# Nanobody variants against an S24 family peptidase

The target was an S24 family peptidase from Allobaculum mucilyticum.

Target sequence: MKLNEMKYEMLEVVDDGNLSQLDVFVLKIEDWQFEPFFKKGDFLLFTRQNDIEIGQLGVYLKGDRFFIKQKGNGILRSLNVNIPDEPLTADWECIGKFYGKAQLPQ

Starting nanobody, numbered sequentially along the chain: QVQLVESGGGLVQAGGSLRLSCAASGSIEKFQYTGWYRQAPGKQRDFLAVISKDKSTYYADSVKGRFTISRDNAKNTAYLQMNSLKVEDTAVYYCAALAGEGAAEMYWGQGTQVTVSS

Predicted complex (target, then binder):
């Protein structure tokens, strides 16, 4: 099935049996700040929503850039240990909750 | 509540091997990523290896060729095979997992000590 990337392109992904019933989008990992857990070139799926629970992993906008953060109590935490925690301020907008790694057709 | 429990740590001579296990109390098939990290005294926690649900793997340069990550969905267990161990591999080893779908949560094990003697 084809999914909307955060950029201007559609991406074909394998449906895991649930994706067509969900409001999902794809984020391509292009930056080292998501290492080591997410490798450059990974395609990640998110369900579209504007908030997540404490402990959950989501994608946030700050300015015109996307960041993957774990929500804490008043903070946002990166999975990259070299990136410090950030205060969760109005500058940060949650746009999705982590769903999984996209599986691309061969 | 998902719990991760590491086992297989211990004392080993340099050049030796150990196999670490990470048993999950929930279904490991819901983990989108499973990884291994370590922390030596006085240092930050370092990445070692990660395996994704689609079986793609990648390794830190310091352990490539010596360590192998794997997972067994039927046994709800992830493994780290460690060969050609060096004194500098001495650390507490942690497994970690990122659940997906509805959970979207990261879990860490309690750690297991690995000590490599010269």
């Amino acid at each position: 099935m084809k999914l909307n990337e955060m950029k201007y392109e559609m991406l074909e992904v394998v449906d895991d049996g649930n994706l067509s019933q969900l409001d999902v989008f794809v984020l391509k990992i292009e930056d080292w700040q998501f290492e080591p857990f997410f490798k450059k070139g990974d395609f990640l799926l998110f369900t579209r929503q504007n908030d997540i629970e404490i402990g959950q992993l989501g994608v946030y906008l700050k300015g015109d850039r996307f960041f993957i953060k774990q929500k804490g109590n008043g903070i946002l935490r990166s999975l990259n240990v070299n990136i410090p925690d950030e205060p969760l301020t109005a500058d940060w907008e949650c746009i999705g909750k982590f769903y999984g790694k996209a599986q691309l057709p061969q | 509540q998902v719990q991760l429990v590491e086992s297989g740590g211990g004392l080993v001579q340099a050049g030796g091997s150990l196999r670490l296990s990470c048993a999950a109390s929930g279904s490991i098939e819901k983990f989108q990523y499973t990884g291994w990290y370590r922390q030596a005294p006085g240092k930050q926690r370092d990445f070692l290896a990660v395996i994704s649900k689609d079986k793609s793997t990648y390794y830190a340069d310091s352990v490539k060729g010596r360590f192998t990550i794997s997972r067994d969905n039927a046994k709800n267990t992830a493994y780290l095979q460690m060969n050609s161990l060096k004194v500098e591999d001495t650390a507490v080893y942690y497994c970690a997992a990122l659940a997906g779908e509805g959970a979207a949560e990261m879990y860490w094990g309690q750690g297991t000590q690995v000590t490599v003697s010269s």

Every structure and effect described here was computed, and none was measured.

## 1. Y58L/E101A

The starting design was the first incumbent. Its Y58, in CDR2, lay against target P36, while E101, in CDR3, contacted target Y99, paired with its backbone and sat near the like charge of target D16. With Y58L/E101A applied, binding was predicted to weaken sharply. No reliable pose emerged, so any relief of charge repulsion was perhaps outweighed by lost packing.

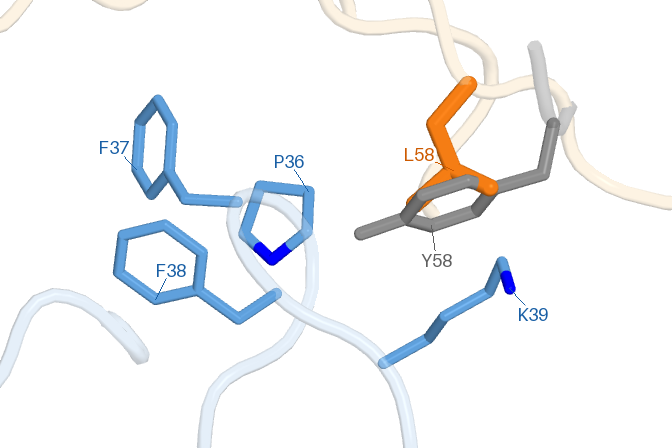
Y58L beside target P36, F37, F38 and K39, with the old side chain gray, the new one orange and target residues blue. Here and below, any dashes link polar atoms that lie close in one sampled model; a bond that most other predictions lack is treated as absent in the text.

## 2. E105Y/M106H

In CDR3, E105 rested on target Q56, and M106 on target F37 and L79. The E105Y/M106H mutations strongly disfavored modelled binding and left the nanobody's placement uncertain. A polar, rigid histidine may have been a poor substitute for flexible methionine against two hydrophobic side chains, although the tyrosine could also have contributed.

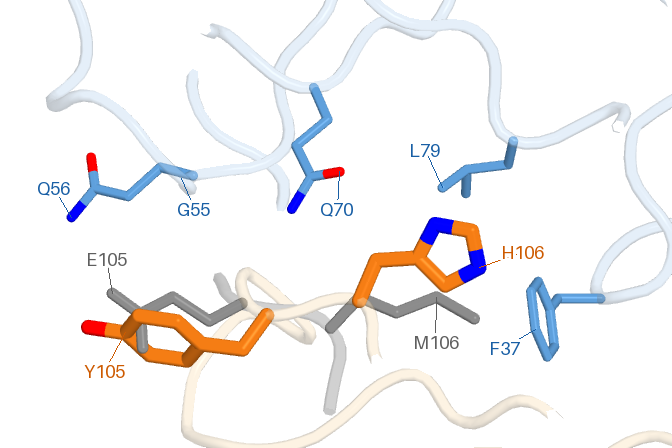
M106H and E105Y with target F37, G55, Q56, Q70 and L79.

## 3. G100F/E101W

This variant put two aromatics into CDR3, where G100 grazed target F98 and Y99 and E101 paired with the target Y99 backbone. In predicted binding, the advantage went to the incumbent by a wide margin. The complex was poorly defined, possibly because adjacent bulky rings disturbed the loop's path along the target strand.

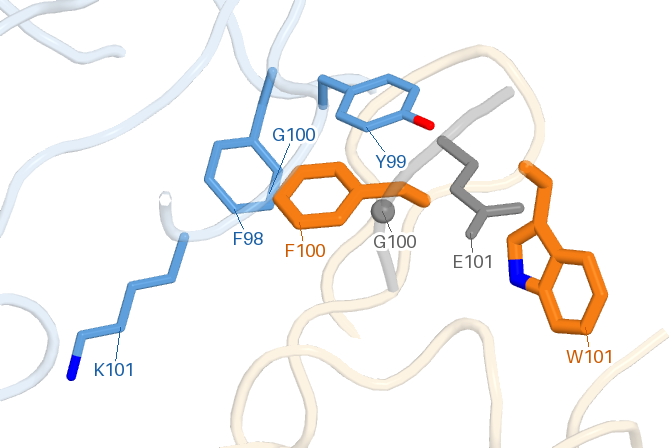
E101W and G100F overlaid on the incumbent's pose, beside target F98 through K101.

## 4. Y33H/A104V

Y33, in CDR1, contacted target F37, F38, L44 and K101 and hydrogen-bonded to D42. A104, in CDR3, fitted against target Q56, K97 and F98 and paired with the L57 backbone. In silico, the Y33H/A104V variant's affinity fell far below the incumbent's, with no dependable pose. Histidine may have covered the hydrophobic patch less well, or valine may have crowded the backbone pairing.

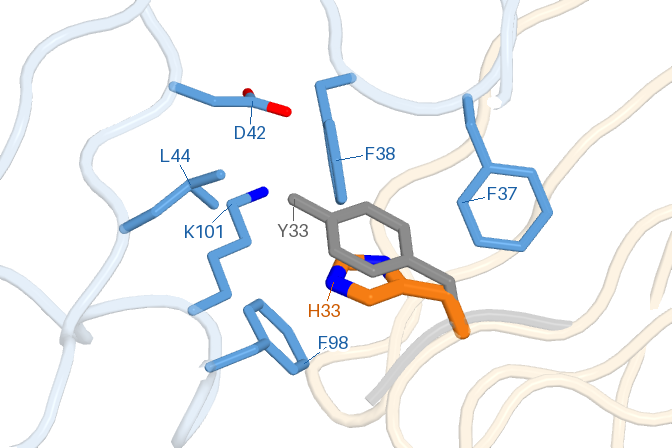
Y33H overlaid on the incumbent's pose, among target F37, F38, D42, L44, F98 and K101.

## 5. Y58Q/A97N/L98W/E105R

L98, in CDR3, sat among target F37, F38, L57 and F98, while its neighbor A97 had no consistent partner. Binder Y58 and E105 touched target P36 and Q56, respectively. Carrying all four mutations, the nanobody was expected to bind much less readily and had no clear orientation. Tryptophan was plausibly too large for the hydrophobic cluster, though its effect was not isolated.

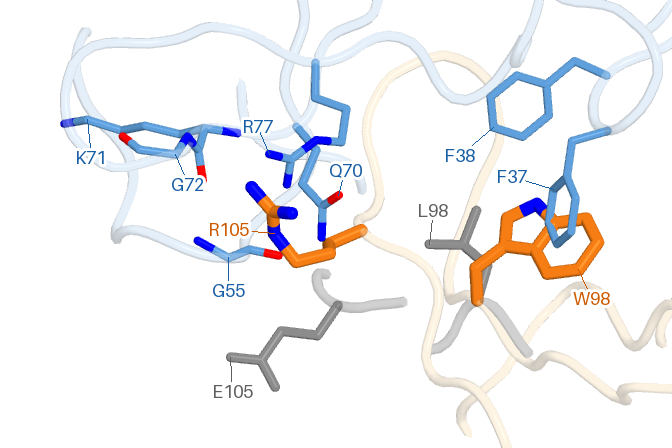
L98W and E105R overlaid on the incumbent's pose, with target residues including F37, F38, G55 and Q70.

## 6. Y58F/L98S

This pair removed the hydroxyl from binder Y58, over target P36, and put serine in place of binder L98, in the hydrophobic cluster. Once it was applied, the computed interaction weakened greatly, and no convincing complex formed. Phenylalanine kept the ring, so the likelier cause was a small polar serine leaving the cluster unfilled.

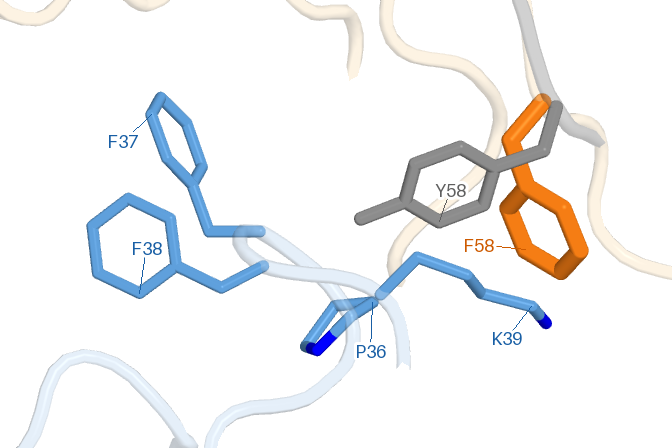
Y58F overlaid on the incumbent's pose, beside target P36 through K39.

## 7. Y33F/D54K/Y58F/L98R

D54, in CDR2, formed a salt bridge with target K101. Binder Y33 and L98 shared target F37 and F38, and binder Y58 covered target P36. Together the four mutations heavily disfavored predicted binding, leaving no trustworthy contacts to inspect. Charge was a reasonable suspect, since one mutation would set lysine against lysine and another would push arginine into a nonpolar site.

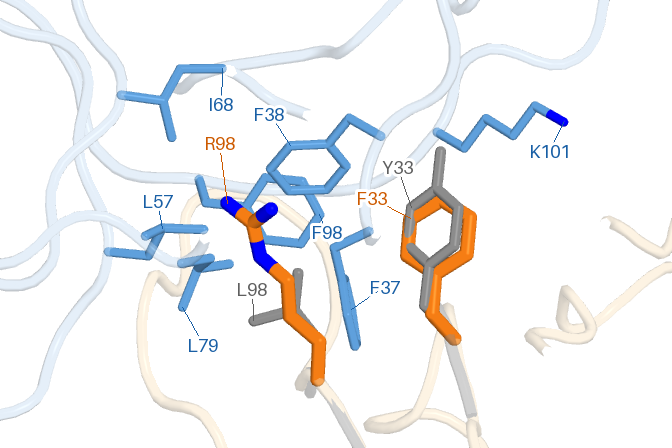
Y33F and L98R overlaid on the incumbent's pose, with target residues including F37, F38, L57 and F98.

## 8. Y33F/S52T/Y58R/M106E

S52, in CDR2, only brushed target K101. Binder Y33 hydrogen-bonded to target D42, binder Y58 met target P36, and binder M106 lay on target F37 and L79. Against this fourfold variant, the incumbent held a large advantage in modelled binding. The variant's pose was uncertain, but burying glutamate in methionine's hydrophobic site would probably have been costly.

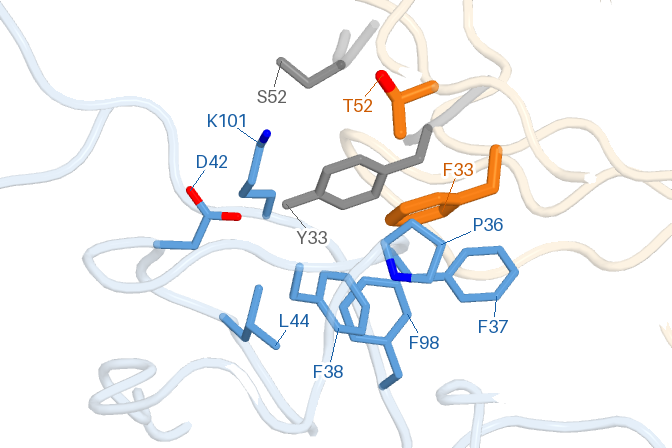
Y33F and S52T with target residues including F37, F38, D42 and K101.

## 9. S52Q/A103I

Binder S52 scarcely reached target K101, and A103, in CDR3, hydrogen-bonded through its backbone to target Q56. In silico, the S52Q/A103I variant's affinity improved over the incumbent's, and both mutations were carried forward.

Q52 now lay against target K101 and hydrogen-bonded to it, while I103 kept the backbone bond. Binder Y37 shifted from target F37 to P36, and binder A96 picked up target F37. The bond from Y33 to target D42 and the salt bridge from D54 to target K101 were lost. Glutamine's longer reach offered the most visible explanation, although isoleucine may have helped shape the loop.

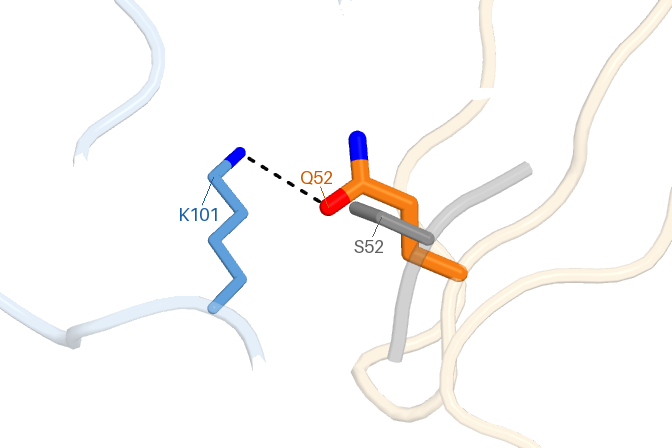
S52Q beside target K101.

## 10. Y33M/G102W

In the new incumbent, Y33 touched target F37, F38, F98 and K101, and the backbone of G102, in CDR3, hydrogen-bonded to target K97. With Y33M/G102W, the nanobody was predicted to bind far less readily and could not be placed reliably. Methionine may have sacrificed aromatic packing, or tryptophan may have restricted a bend that needed glycine.

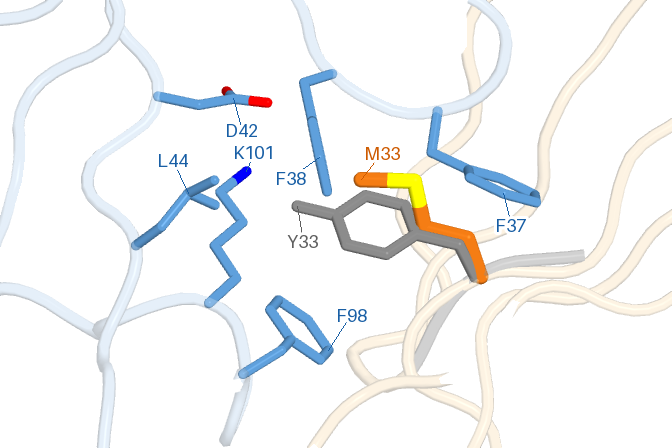
Y33M overlaid on the incumbent's pose, among target F37, F38, D42, L44, F98 and K101.

## 11. I103G/E105R

Binder I103 held its backbone bond to target Q56, and binder E105 now only skimmed target G55 and Q56. When I103G/E105R was applied, predicted binding weakened severely, and the pose was unresolved. The earlier contacts did not explain this, since glycine could make the same backbone bond and the glutamate had little contact to lose.

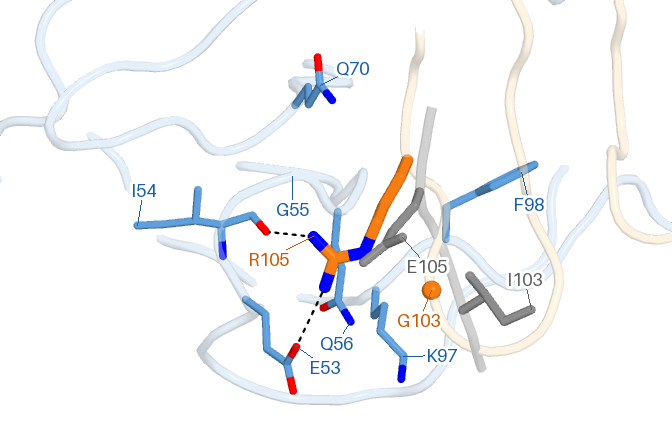
E105R and I103G with target E53 through Q56, Q70, K97 and F98.

## 12. Y33H/G100E/G102K/E105D

Besides replacing Y33 on the target's aromatic patch, this variant altered three CDR3 residues: G100 near target F98 and Y99, G102 bonded to target K97, and E105 near target G55 and Q56. The combination greatly disfavored computed binding and gave no credible arrangement. Losing two glycines may have constrained the loop, and histidine again offered less hydrophobic surface than tyrosine.

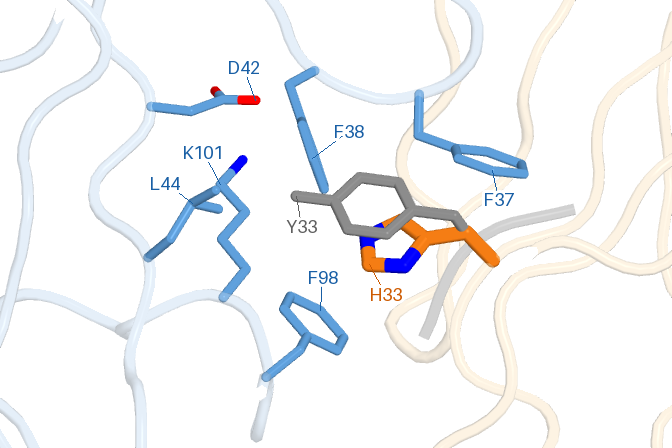
Y33H overlaid on the incumbent's pose, with target residues including F37, F38 and F98.

## 13. Q32M/Y33E/V50Y/I103Y

In CDR1, Q32 lay on target F98 and G100, and Y33 on the aromatic patch. V50, in CDR2, lightly touched target P36 and F37, while binder I103 bonded to target Q56. Set against these four mutations, the incumbent came out far ahead in predicted binding. The variant lacked a dependable pose, but a carboxylate facing phenylalanines and two added bulky rings were all plausible liabilities.

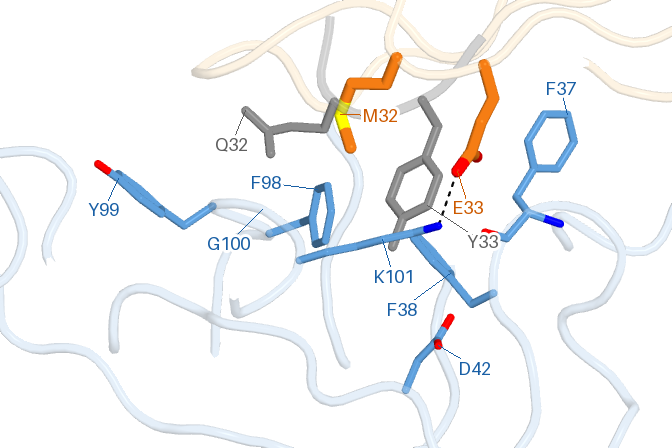
Y33E and Q32M with target F37, F38, D42 and F98 through K101.

## 14. L98I/I103G/A104G/E105R

All four mutations lay in CDR3. L98 occupied the hydrophobic cluster, I103 bonded to target Q56, and E105 grazed target G55 and Q56. Binder A104 touched target Q56, K97 and F98 while pairing with L57. In silico, the variant's affinity rose above the incumbent's, and it took over as incumbent, retaining Q52.

I98 kept all four of leucine's partners. Both glycines preserved their backbone bonds, although the packing made by A104 was gone. R105 formed a salt bridge with target E53, hydrogen-bonded to the target I54 backbone and lay along G55 and Q56. Binder Y37 moved from target P36 to F37 and V81, and binder Y58 regained target P36. Y33 lost contact with target K101, as did A96 with target F37.

Variant 11 had carried I103G/E105R on the same parent, so adding L98I/A104G reversed the outcome. Perhaps removing the methyl group at 104, reshaping the side chain at 98, or both let the loop settle where arginine could reach its partners.

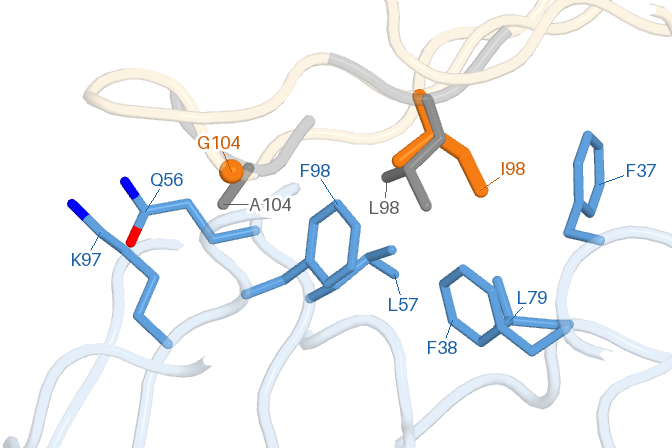
L98I and A104G among target F37, F38, Q56, L57, L79, K97 and F98.

## 15. G100V/M106L

Binder M106 now contacted target F37, L57 and L79, with its backbone hydrogen-bonded to target G55 and Q70. Binder G100 still only brushed target F98 and Y99. Bearing G100V/M106L, the nanobody was expected to bind much less readily, and its position became uncertain. Branched leucine may not have fitted where methionine did, or valine may have strained the loop.

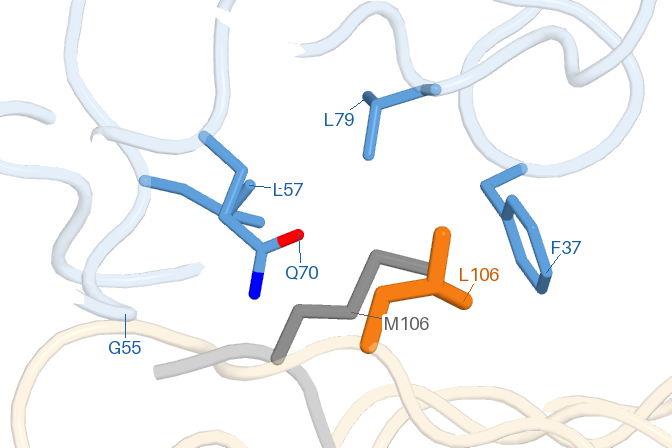
M106L with target F37, G55, L57, Q70 and L79.

## 16. Y33K/I98M/G103S/G104A

Binder Y33 and I98 both met target F37 and F38, while the G103 and G104 backbones bonded to target Q56 and L57, respectively. With these four mutations applied, modelled binding weakened drastically, and no firm pose remained. Lysine probably suited the aromatic patch poorly, and restoring side chains at 103 and 104 may have changed the loop's fit.

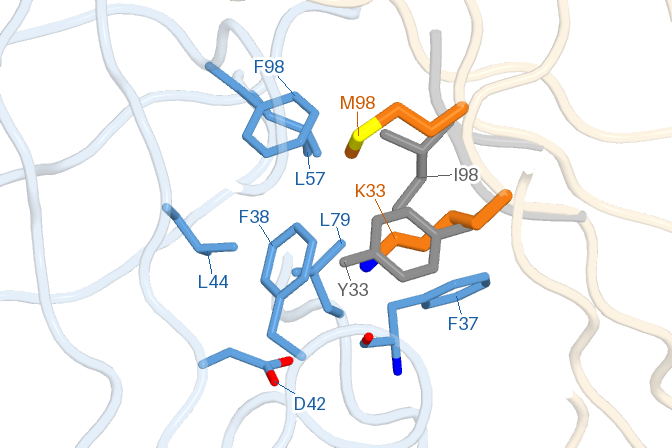
Y33K and I98M overlaid on the incumbent's pose, with target residues including F37, F38, L57 and F98.

## 17. G35R/I98T/G102R/G104L

G35, in CDR1, lay just within reach of target F37. Binder I98 filled the hydrophobic cluster, and G102 and G104 made backbone bonds to target K97 and L57, respectively. These mutations strongly disfavored predicted binding and left the complex ill defined. Three large side chains in place of glycines probably caused crowding, while threonine offered less nonpolar surface than isoleucine.

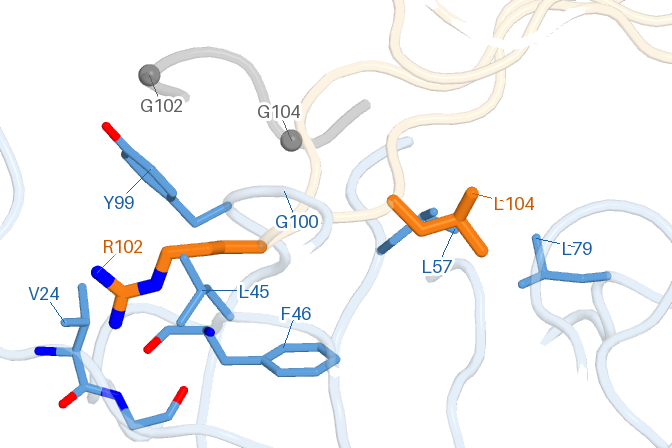
G104L and G102R overlaid on the incumbent's pose, with target residues including F25, F46, L57 and Y99.

## 18. Y58L/G100V/E101R/M106L

Binder Y58 rested on target P36 and K39, binder G100 and E101 ran alongside target Y99, and binder M106 met target F37, L57 and L79. In computed binding, the advantage lay overwhelmingly with the incumbent, and the variant had no reliable pose. Arginine might have complemented target D16, but adding Y58L/E101R did not rescue the G100V/M106L pair of variant 15.

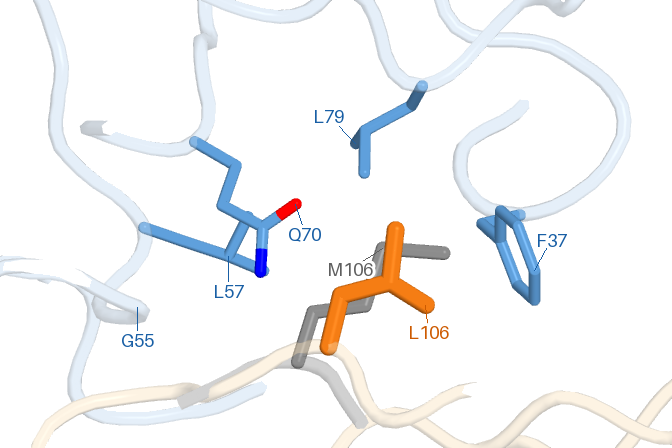
M106L beside target F37, G55, L57, Q70 and L79.

## The final design and what the target wants

The best design was variant 14, which differed from the start by S52Q/L98I/A103G/A104G/E105R. Its predicted binding was far better than the starting nanobody's, although its modelled interface carried only moderate confidence.

Final sequence: QVQLVESGGGLVQAGGSLRLSCAASGSIEKFQYTGWYRQAPGKQRDFLAVIQKDKSTYYADSVKGRFTISRDNAKNTAYLQMNSLKVEDTAVYYCAAIAGEGGGRMYWGQGTQVTVSS

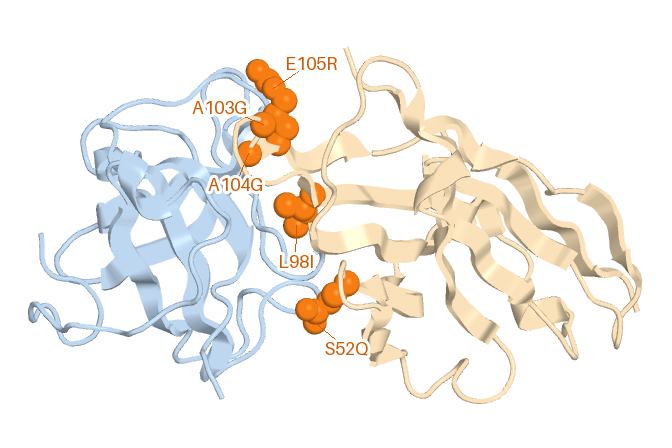
The whole final complex, with the target pale blue, the binder pale orange and side chains that differ from the start as orange spheres.

Because every variant combined mutations, preferences at single positions remained inferences. The predictions favored hydrophobic coverage of target F37, F38, L57, L79 and F98, supplied by binder Y33, a medium aliphatic residue at 98 (isoleucine in the best design) and flexible M106. Binder Y37 and F47 from the framework, with V50 and Y58 from CDR2, extended that coverage around target P36 and F37.

They also favored a slim CDR3, with glycines at 100 and 102 through 104, whose backbone hydrogen-bonded to the target strands carrying G55 to L57 and K97 to Y99. Long polar side chains suited the charged residues nearby: glutamine at 52 for target K101, and arginine at 105 for target E53. That arginine was favored only in the company of I98, G103 and G104.

The predictions went against combinations that put charged or small polar residues at binder 33, 98 or 106, or added bulk at 100, 102 or 104. Even conservative replacements of Y33, Y58 and M106 appeared only in much poorer variants, so the favored course was to keep those side chains and add polar contacts around them.